# Reading a Nanobody Interface on Arsenate Reductase, Swap by Swap

The target is arsenate reductase from Flavobacteriaceae.

Target sequence: MGVTSKSERQINFYYYPGHKLAKDCLAYAASSDAILNAINIEKTKITGTQWVELAEKLGKNVTDLLETEHPVYAELYGKDSRVSQEDAIKILQNHPEVLIYPIAVRGDKAIYAKMMTDILKLTKSDLENALEE

Starting nanobody, the first baseline, numbered sequentially along the chain: EVQLVESGGGVVQPGGSLRLSCAASGSTFSDNYLAWYRQAPGKQRELVALILSEDFEWSADSVKGRFTISRVNAKDTVYLQMNSLRPEDTALYYCYMAYAVNDELLKYWGQGTLVTVSS

The two are predicted to dock like this:
Amino acid sequence: MGVTSKSERQINFYYYPGHKLAKDCLAYAASSDAILNAINIEKTKITGTQWVELAEKLGKNVTDLLETEHPVYAELYGKDSRVSQEDAIKILQNHPEVLIYPIAVRGDKAIYAKMMTDILKLTKSDLENALEE
Amino acid sequence: EVQLVESGGGVVQPGGSLRLSCAASGSTFSDNYLAWYRQAPGKQRELVALILSEDFEWSADSVKGRFTISRVNAKDTVYLQMNSLRPEDTALYYCYMAYAVNDELLKYWGQGTLVTVSS
Repeated sequence: MGVTSKSERQINFYYYPGHKLAKDCLAYAASSDAILNAINIEKTKITGTQWVELAEKLGKNVTDLLETEHPVYAELYGKDSRVSQEDAIKILQNHPEVLIYPIAVRGDKAIYAKMMTDILKLTKSDLENALEE
Repeated sequence: EVQLVESGGGVVQPGGSLRLSCAASGSTFSDNYLAWYRQAPGKQRELVALILSEDFEWSADSVKGRFTISRVNAKDTVYLQMNSLRPEDTALYYCYMAYAVNDELLKYWGQGTLVTVSS
């Protein structure tokens, strides 16, 4: 049902294995205090409901998750063309390489991993987070 | 309870190869994070390679294409195949394992095996 991690310390990391940055981000996270659940979206089919939930946690629509300048997307649909949410889900399921950034989820919080250190936004301890209030 | 025992270190000439092994005792966990770190004299310990699952392995850019990590799940053993060794690869190499139990990340280190690359 959900994309939410099973525990407060677990990070679910949704990634396409062909992206070097995604692999580097995952390796960096694995060397930290995070408990990781790595989800290879090339091998694990992410359901439409899961894609919608991921987008919602990011404050986005599923269509925002697409890299519309990606060569595969441009060839099939036209560079920067708009598609429906239903089509965006199908595109991500059939062409996971067009995911714009890997997505990391801890509890109800989701972020894009745009650079290796972004995972640190999720690895703070609960005590450290409480003290920052 | 979990112990990691490294082997396979030694002295080798530049361009040579070594295969490091790390056997875990007291562990049968399928979701183990396994890695090799190294520490050269006067430097901080650095991650060299890791394996999270059969489908995900990674190596640092400094050793990419030269070092390969692998595991045999049935034996809880991880290997580091090191090819085209260079003097800067000289270091004490540590096996590392981590896994989660009930929201805690348990971490284990081996004692290290020395690799010396010299002409």

Every structure and every binding effect described here was computed, not measured in a laboratory.

## CDR3 beside D33 and I35

The first variant carried one swap in CDR3, L105->V. In the baseline, the binder's L105 rested against D33 and I35 of the target, placing a greasy side chain beside one acidic and one hydrophobic residue. The swap kept the hydrophobic character but removed some bulk. It was predicted to impair binding, and the baseline stayed as it was. The model gave no reliable placement for V105, so its contacts cannot be described. A plausible reason is that the smaller valine covered less of this surface.

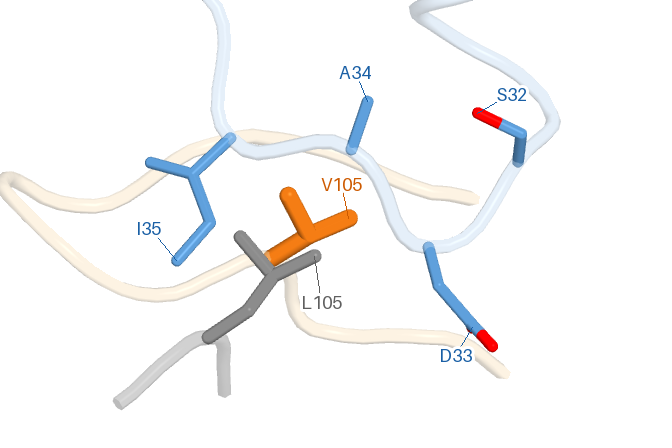
L105->V in close-up, with the old side chain in gray, the new one in orange and target residues S32, D33, A34 and I35 in blue. In every panel, a dashed line is a polar contact in that particular model; only those that persist from model to model count as bonds in the text.

The next variant tested the same position with L105->I. Isoleucine has the same number of carbons as leucine but branches closer to the backbone, so this swap changed shape while leaving size and greasiness almost alone. L105 still had D33 and I35 as its partners beforehand. Here too, the swap was predicted to impair binding, and it was not kept. The position of I105 was uncertain in the model. Since isoleucine matches leucine in size, lost bulk cannot be the whole story at this position; side-chain shape probably matters as well.

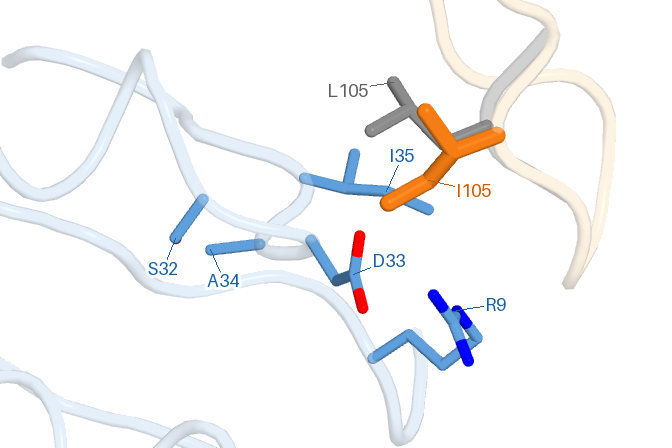
L105->I, with the variant laid onto the earlier design's pose, near target residues R9, S32, D33, A34 and I35.

## CDR1 and CDR2 around A30

Attention moved to CDR1 with Y33->K. The binder's Y33 lay against the target's A30, and its side chain hydrogen-bonded to the backbone there. The swap exchanged an aromatic ring for a long, flexible, positively charged chain. It was predicted to improve binding by a large margin, so K33 entered the baseline. K33 kept the contact with A30, and its side chain now hydrogen-bonded to the backbone of S32 and A34 as well as A30. Elsewhere, the binder's K64 no longer sat close to the target's K20, a pairing of like charges. The likeliest reason for the gain is the wider set of hydrogen bonds from K33, though the easing near K20 may have contributed.

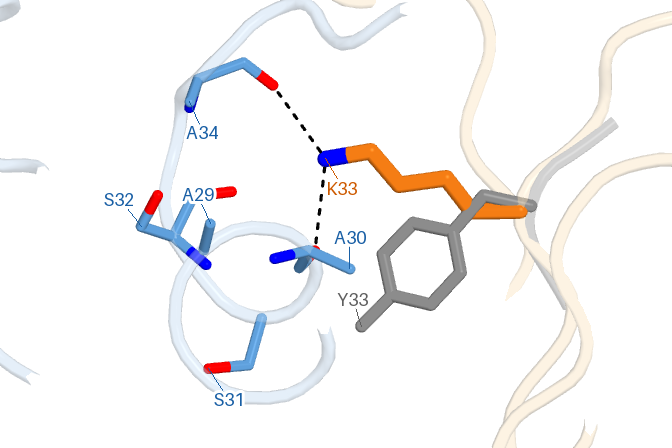
Y33->K in close-up, with target residues A29, A30, S31, S32 and A34.

A double variant in CDR2 followed, combining L52->A with D55->E. In the baseline, L52 packed against L26 and A30 of the target, while D55 lay against K43 and formed a salt bridge with it. The first swap trimmed a greasy side chain to a stub; the second kept the negative charge but lengthened its arm. Together they were predicted to impair binding severely, and neither was kept. Neither new side chain was placed with confidence. Loss of hydrophobic surface at position 52 is a reasonable suspect, but the pair does not show how much each swap contributed.

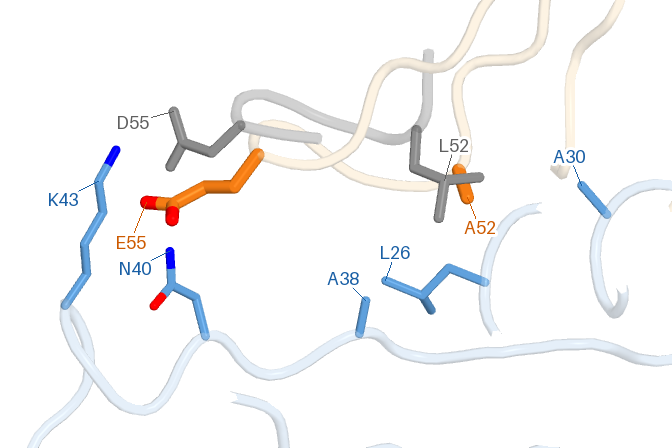
L52->A and D55->E, with target residues L26, A30, A38, N40 and K43.

Another pair joined K33->R in CDR1 to S53->D in CDR2. K33 was hydrogen-bonding to the backbone of A30, S32 and A34, whereas S53 had no steady contact with the target. The first swap kept the positive charge; the second introduced a negative one. The combination was predicted to improve binding plainly, and both swaps joined the baseline. R33 made the same contacts as K33, and D53, like S53, made no steady contact. F56 gained a contact with the target's A27, while K64 again came close to K20. These contacts do not clearly explain the gain, and it cannot be assigned to either swap alone.

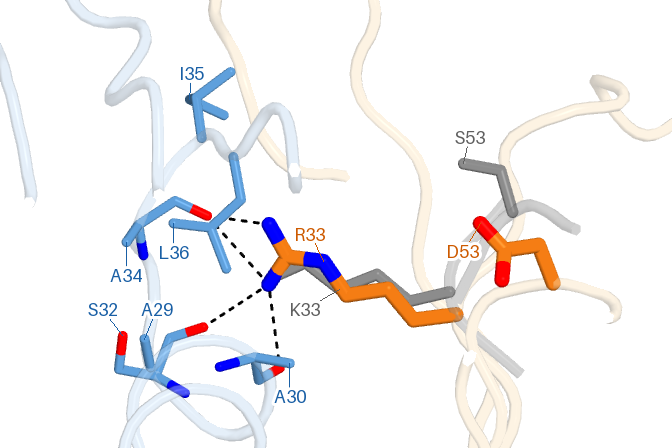
K33->R and S53->D, with target residues A29, A30, S32, A34, I35 and L36.

## The CDR3 tip and the edge of CDR2

The next variant paired T28->N in CDR1 with D103->G in CDR3. T28 had no steady contact with the target. D103 was much busier: its side chain hydrogen-bonded to S7, its backbone hydrogen-bonded to R9, and it also lay against R9. Glycine would remove that side chain entirely. Even so, binding was predicted to be about the same, and the baseline did not change. N28 found no steady partner, and G103 made only slight contact with K6 and I35. The contacts lost by D103 may therefore have been worth little on balance, although a hidden benefit from N28 cannot be excluded.

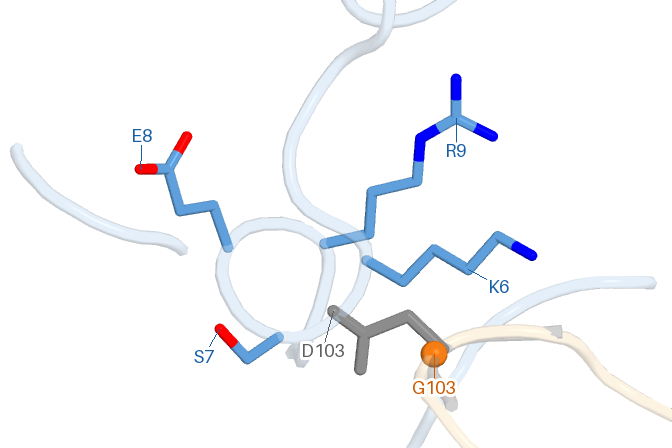
D103->G in close-up, with target residues K6, S7, E8 and R9.

In CDR2, E54->N replaced a charged side chain with a neutral, polar one. E54 had no steady contact with the target. Predicted binding barely moved, and the swap was not carried forward. N54 did form a hydrogen bond with the target's Y15, but the neighboring D55 stopped packing against K43. The new contact and the lost one may roughly have cancelled out.

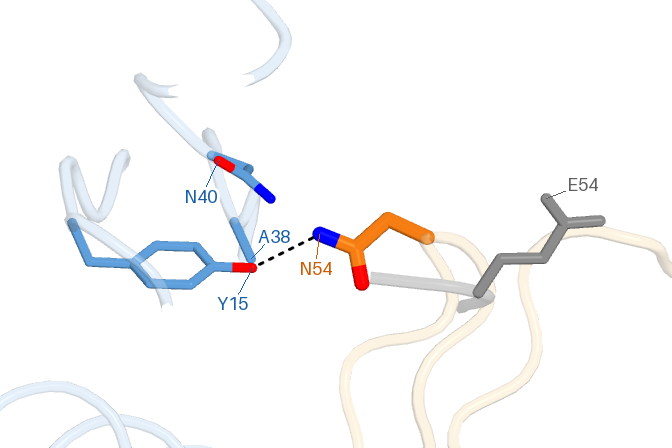
E54->N, with the old binder laid onto the new pose, near target residues Y15, A38 and N40.

CDR3 then received two tyrosines at once, D103->Y and L105->Y. Before the change, D103 engaged S7 and R9, and L105 lay against D33 and I35. The variant was predicted to impair binding by a wide margin, leaving the baseline in place. Y103 now rested on the target's Q10, and Y105 had no steady contact at all. One likely factor is that tyrosine, bulkier and more polar than leucine, did not suit position 105, but the two swaps were not separated.

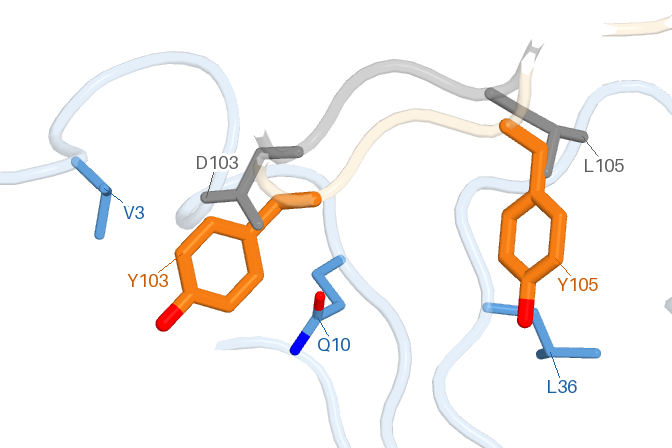
D103->Y and L105->Y, with the old binder laid onto the new pose, near target residues V3, Q10 and L36.

## CDR2 over K23 and L26

A single swap, F56->A, came next. The ring of F56 spread across four target residues: Y15, K23, L26 and A27. Alanine keeps only the first carbon of that side chain. The variant was predicted to impair binding severely, and F56 was retained. A56 made only faint contact with Y15 and L26. Two neighboring interactions disappeared too: the hydrogen bond from the backbone of E57 to K23, and the salt bridge between D61 and K20. Loss of the broad aromatic surface probably drove the decline, and here no second swap clouds the comparison.

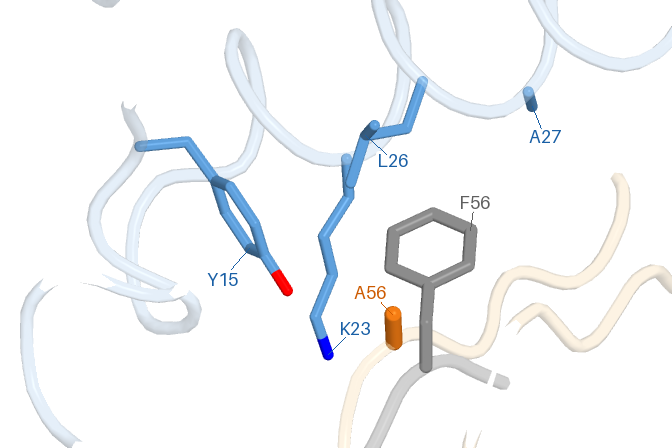
F56->A in close-up, with target residues Y15, K23, L26 and A27.

Two more CDR2 positions changed together in L52->E plus W58->R. L52 lay against L26, while W58 covered K23 and A27 and hydrogen-bonded to D24. Both swaps put a charged side chain where a hydrophobic or aromatic one had been. Binding was predicted to be far weaker, and the baseline held. The model was unsure where either new side chain sat. Trading greasy contact surface for charge is a likely cause, but its cost cannot be divided between the two positions.

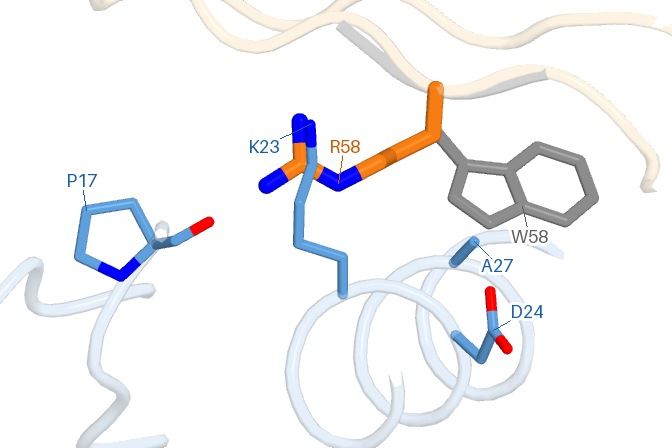
W58->R, with the variant laid onto the earlier design's pose, near target residues P17, K23, D24 and A27.

## CDR3 at I35 and the outer part of CDR1

Position 105 was revisited with L105->F, which kept the side chain hydrophobic but made it larger and aromatic. L105 was still resting against D33 and I35. This swap was predicted to impair binding, and leucine stayed. F105 kept its contact with D33 but lost the one with I35. K64 also moved out of the neighborhood of K20, which evidently did not compensate. The bulkier, flat ring probably fitted this site less well than leucine.

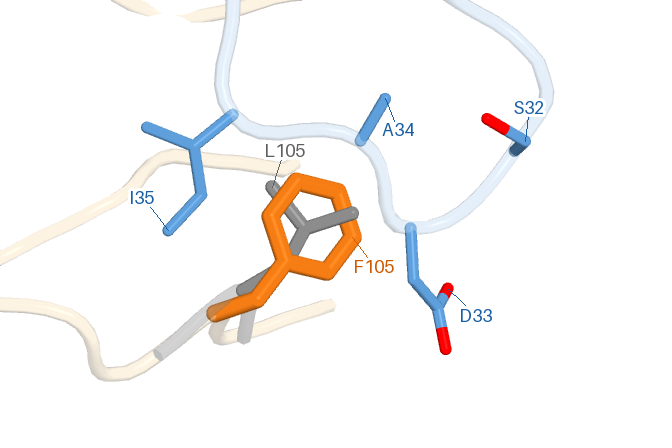
L105->F in close-up, with target residues S32, D33, A34 and I35.

In CDR1, T28->F placed a large aromatic ring where a small polar side chain had made no steady contact with the target. The predicted effect on binding was negligible, so the baseline was unchanged. F28 found no steady contact either, which fits the flat result. K64 again lost its closeness to K20, with no clear benefit.

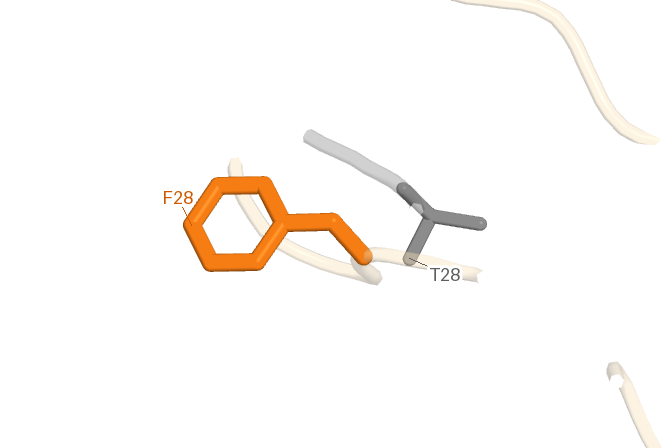
T28->F in close-up, with no target residue near enough to be drawn.

## Position 33 with its CDR2 and CDR3 partners

One variant changed both ends of the A30 to I35 stretch, with R33->L in CDR1 and L105->D in CDR3. R33 hydrogen-bonded to the backbone of A30, S32 and A34, and L105 lay against D33 and I35. The pair was predicted to impair binding severely and was set aside. Neither new side chain could be located with confidence. Leucine's side chain cannot form hydrogen bonds, and aspartate would bring a negative charge toward the target's D33, so both swaps could have hurt.

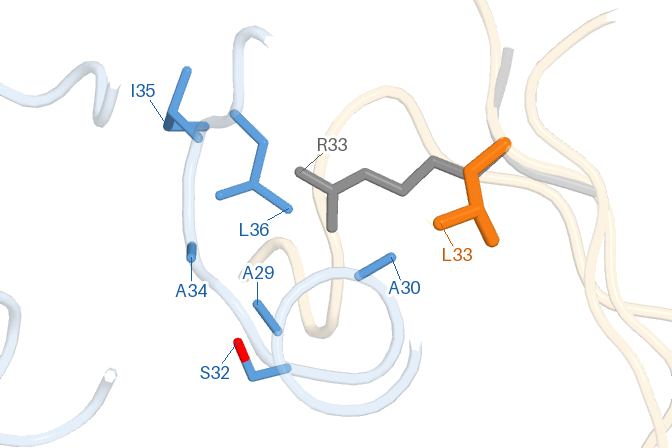
R33->L, with the variant laid onto the earlier design's pose, near target residues A29, A30, S32, A34, I35 and L36.

R33->K was then combined with L52->G. R33 held its three backbone partners, and L52 lay against L26. Once more, binding was predicted to fall sharply, and the baseline stood. The model left the new contacts unresolved. Because lysine had served well at position 33 earlier, the loss of the whole side chain at position 52 is the stronger suspect, though this pair does not prove it.

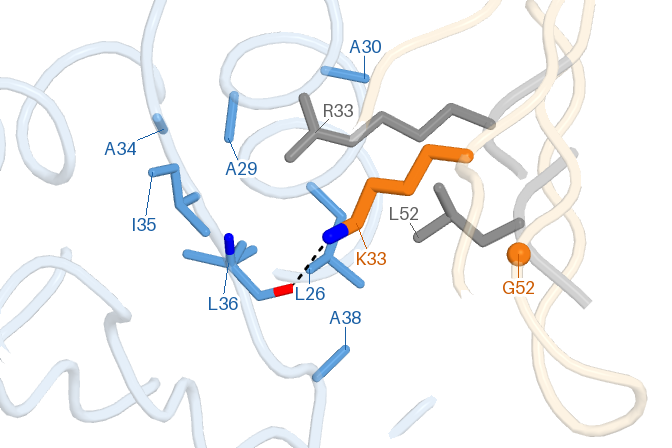
R33->K and L52->G, with target residues L26, A29, A30, A34, I35, L36 and A38.

Another pair brought tyrosine back to CDR1, R33->Y, alongside D53->T in CDR2. R33 had its usual backbone hydrogen bonds, while D53 had no steady contact. The variant was predicted to impair binding by a large margin, and neither swap was adopted. The new side chains had no dependable placement. The result agrees with the earlier gain on replacing tyrosine at position 33, probably because tyrosine reaches fewer backbone partners, but a contribution from D53->T remains possible.

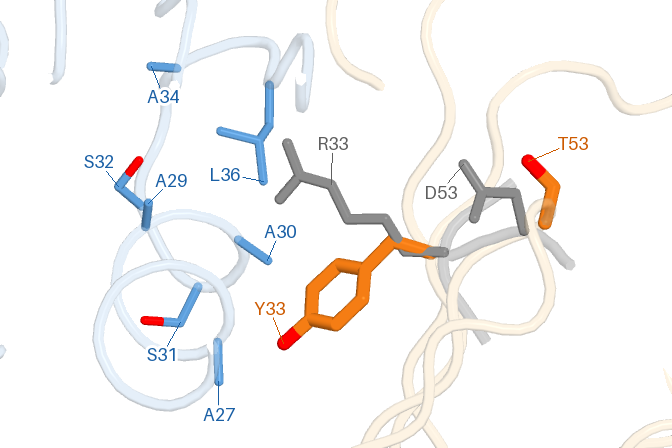
R33->Y and D53->T, with target residues A27, A29, A30, S31, S32, A34 and L36.

The best design overall was therefore the baseline carrying R33 and D53, predicted to bind far better than the starting nanobody.

Best design: EVQLVESGGGVVQPGGSLRLSCAASGSTFSDNRLAWYRQAPGKQRELVALILDEDFEWSADSVKGRFTISRVNAKDTVYLQMNSLRPEDTALYYCYMAYAVNDELLKYWGQGTLVTVSS

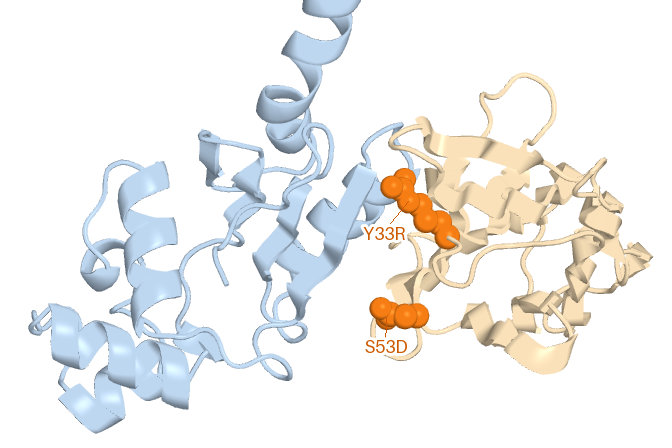
The whole complex, with the target in pale blue, the binder in pale orange and the side chains that differ from the start, R33 and D53, as orange spheres.

## What this target wants from a binder

The predictions favor a long, positively charged side chain at position 33, able to hydrogen-bond to the backbone of A30, S32 and A34. Lysine clearly outperformed tyrosine there. Arginine's edge over lysine is less certain, because it arrived together with D53.

Position 105 favors leucine specifically. Valine, isoleucine and phenylalanine each did worse on their own, so being hydrophobic is not enough. Tyrosine and aspartate also appeared only in variants that fared badly, though always with a second swap.

In CDR2, a large aromatic side chain at position 56 is strongly favored over alanine. The predictions also support keeping leucine at 52 and tryptophan at 58, and avoiding small or charged replacements at 52 and arginine at 58. That advice is more tentative, since those swaps were tested only in pairs.

Charge should complement the target: D55 faced K43, D61 faced K20, and K107 faced D33. These pairings are sensible to keep, although none was tested alone. By contrast, positions 28 and 54 tolerated the changes tried, and D103 seemed replaceable by glycine, at least alongside T28->N. A visible contact, then, is not always a valuable one.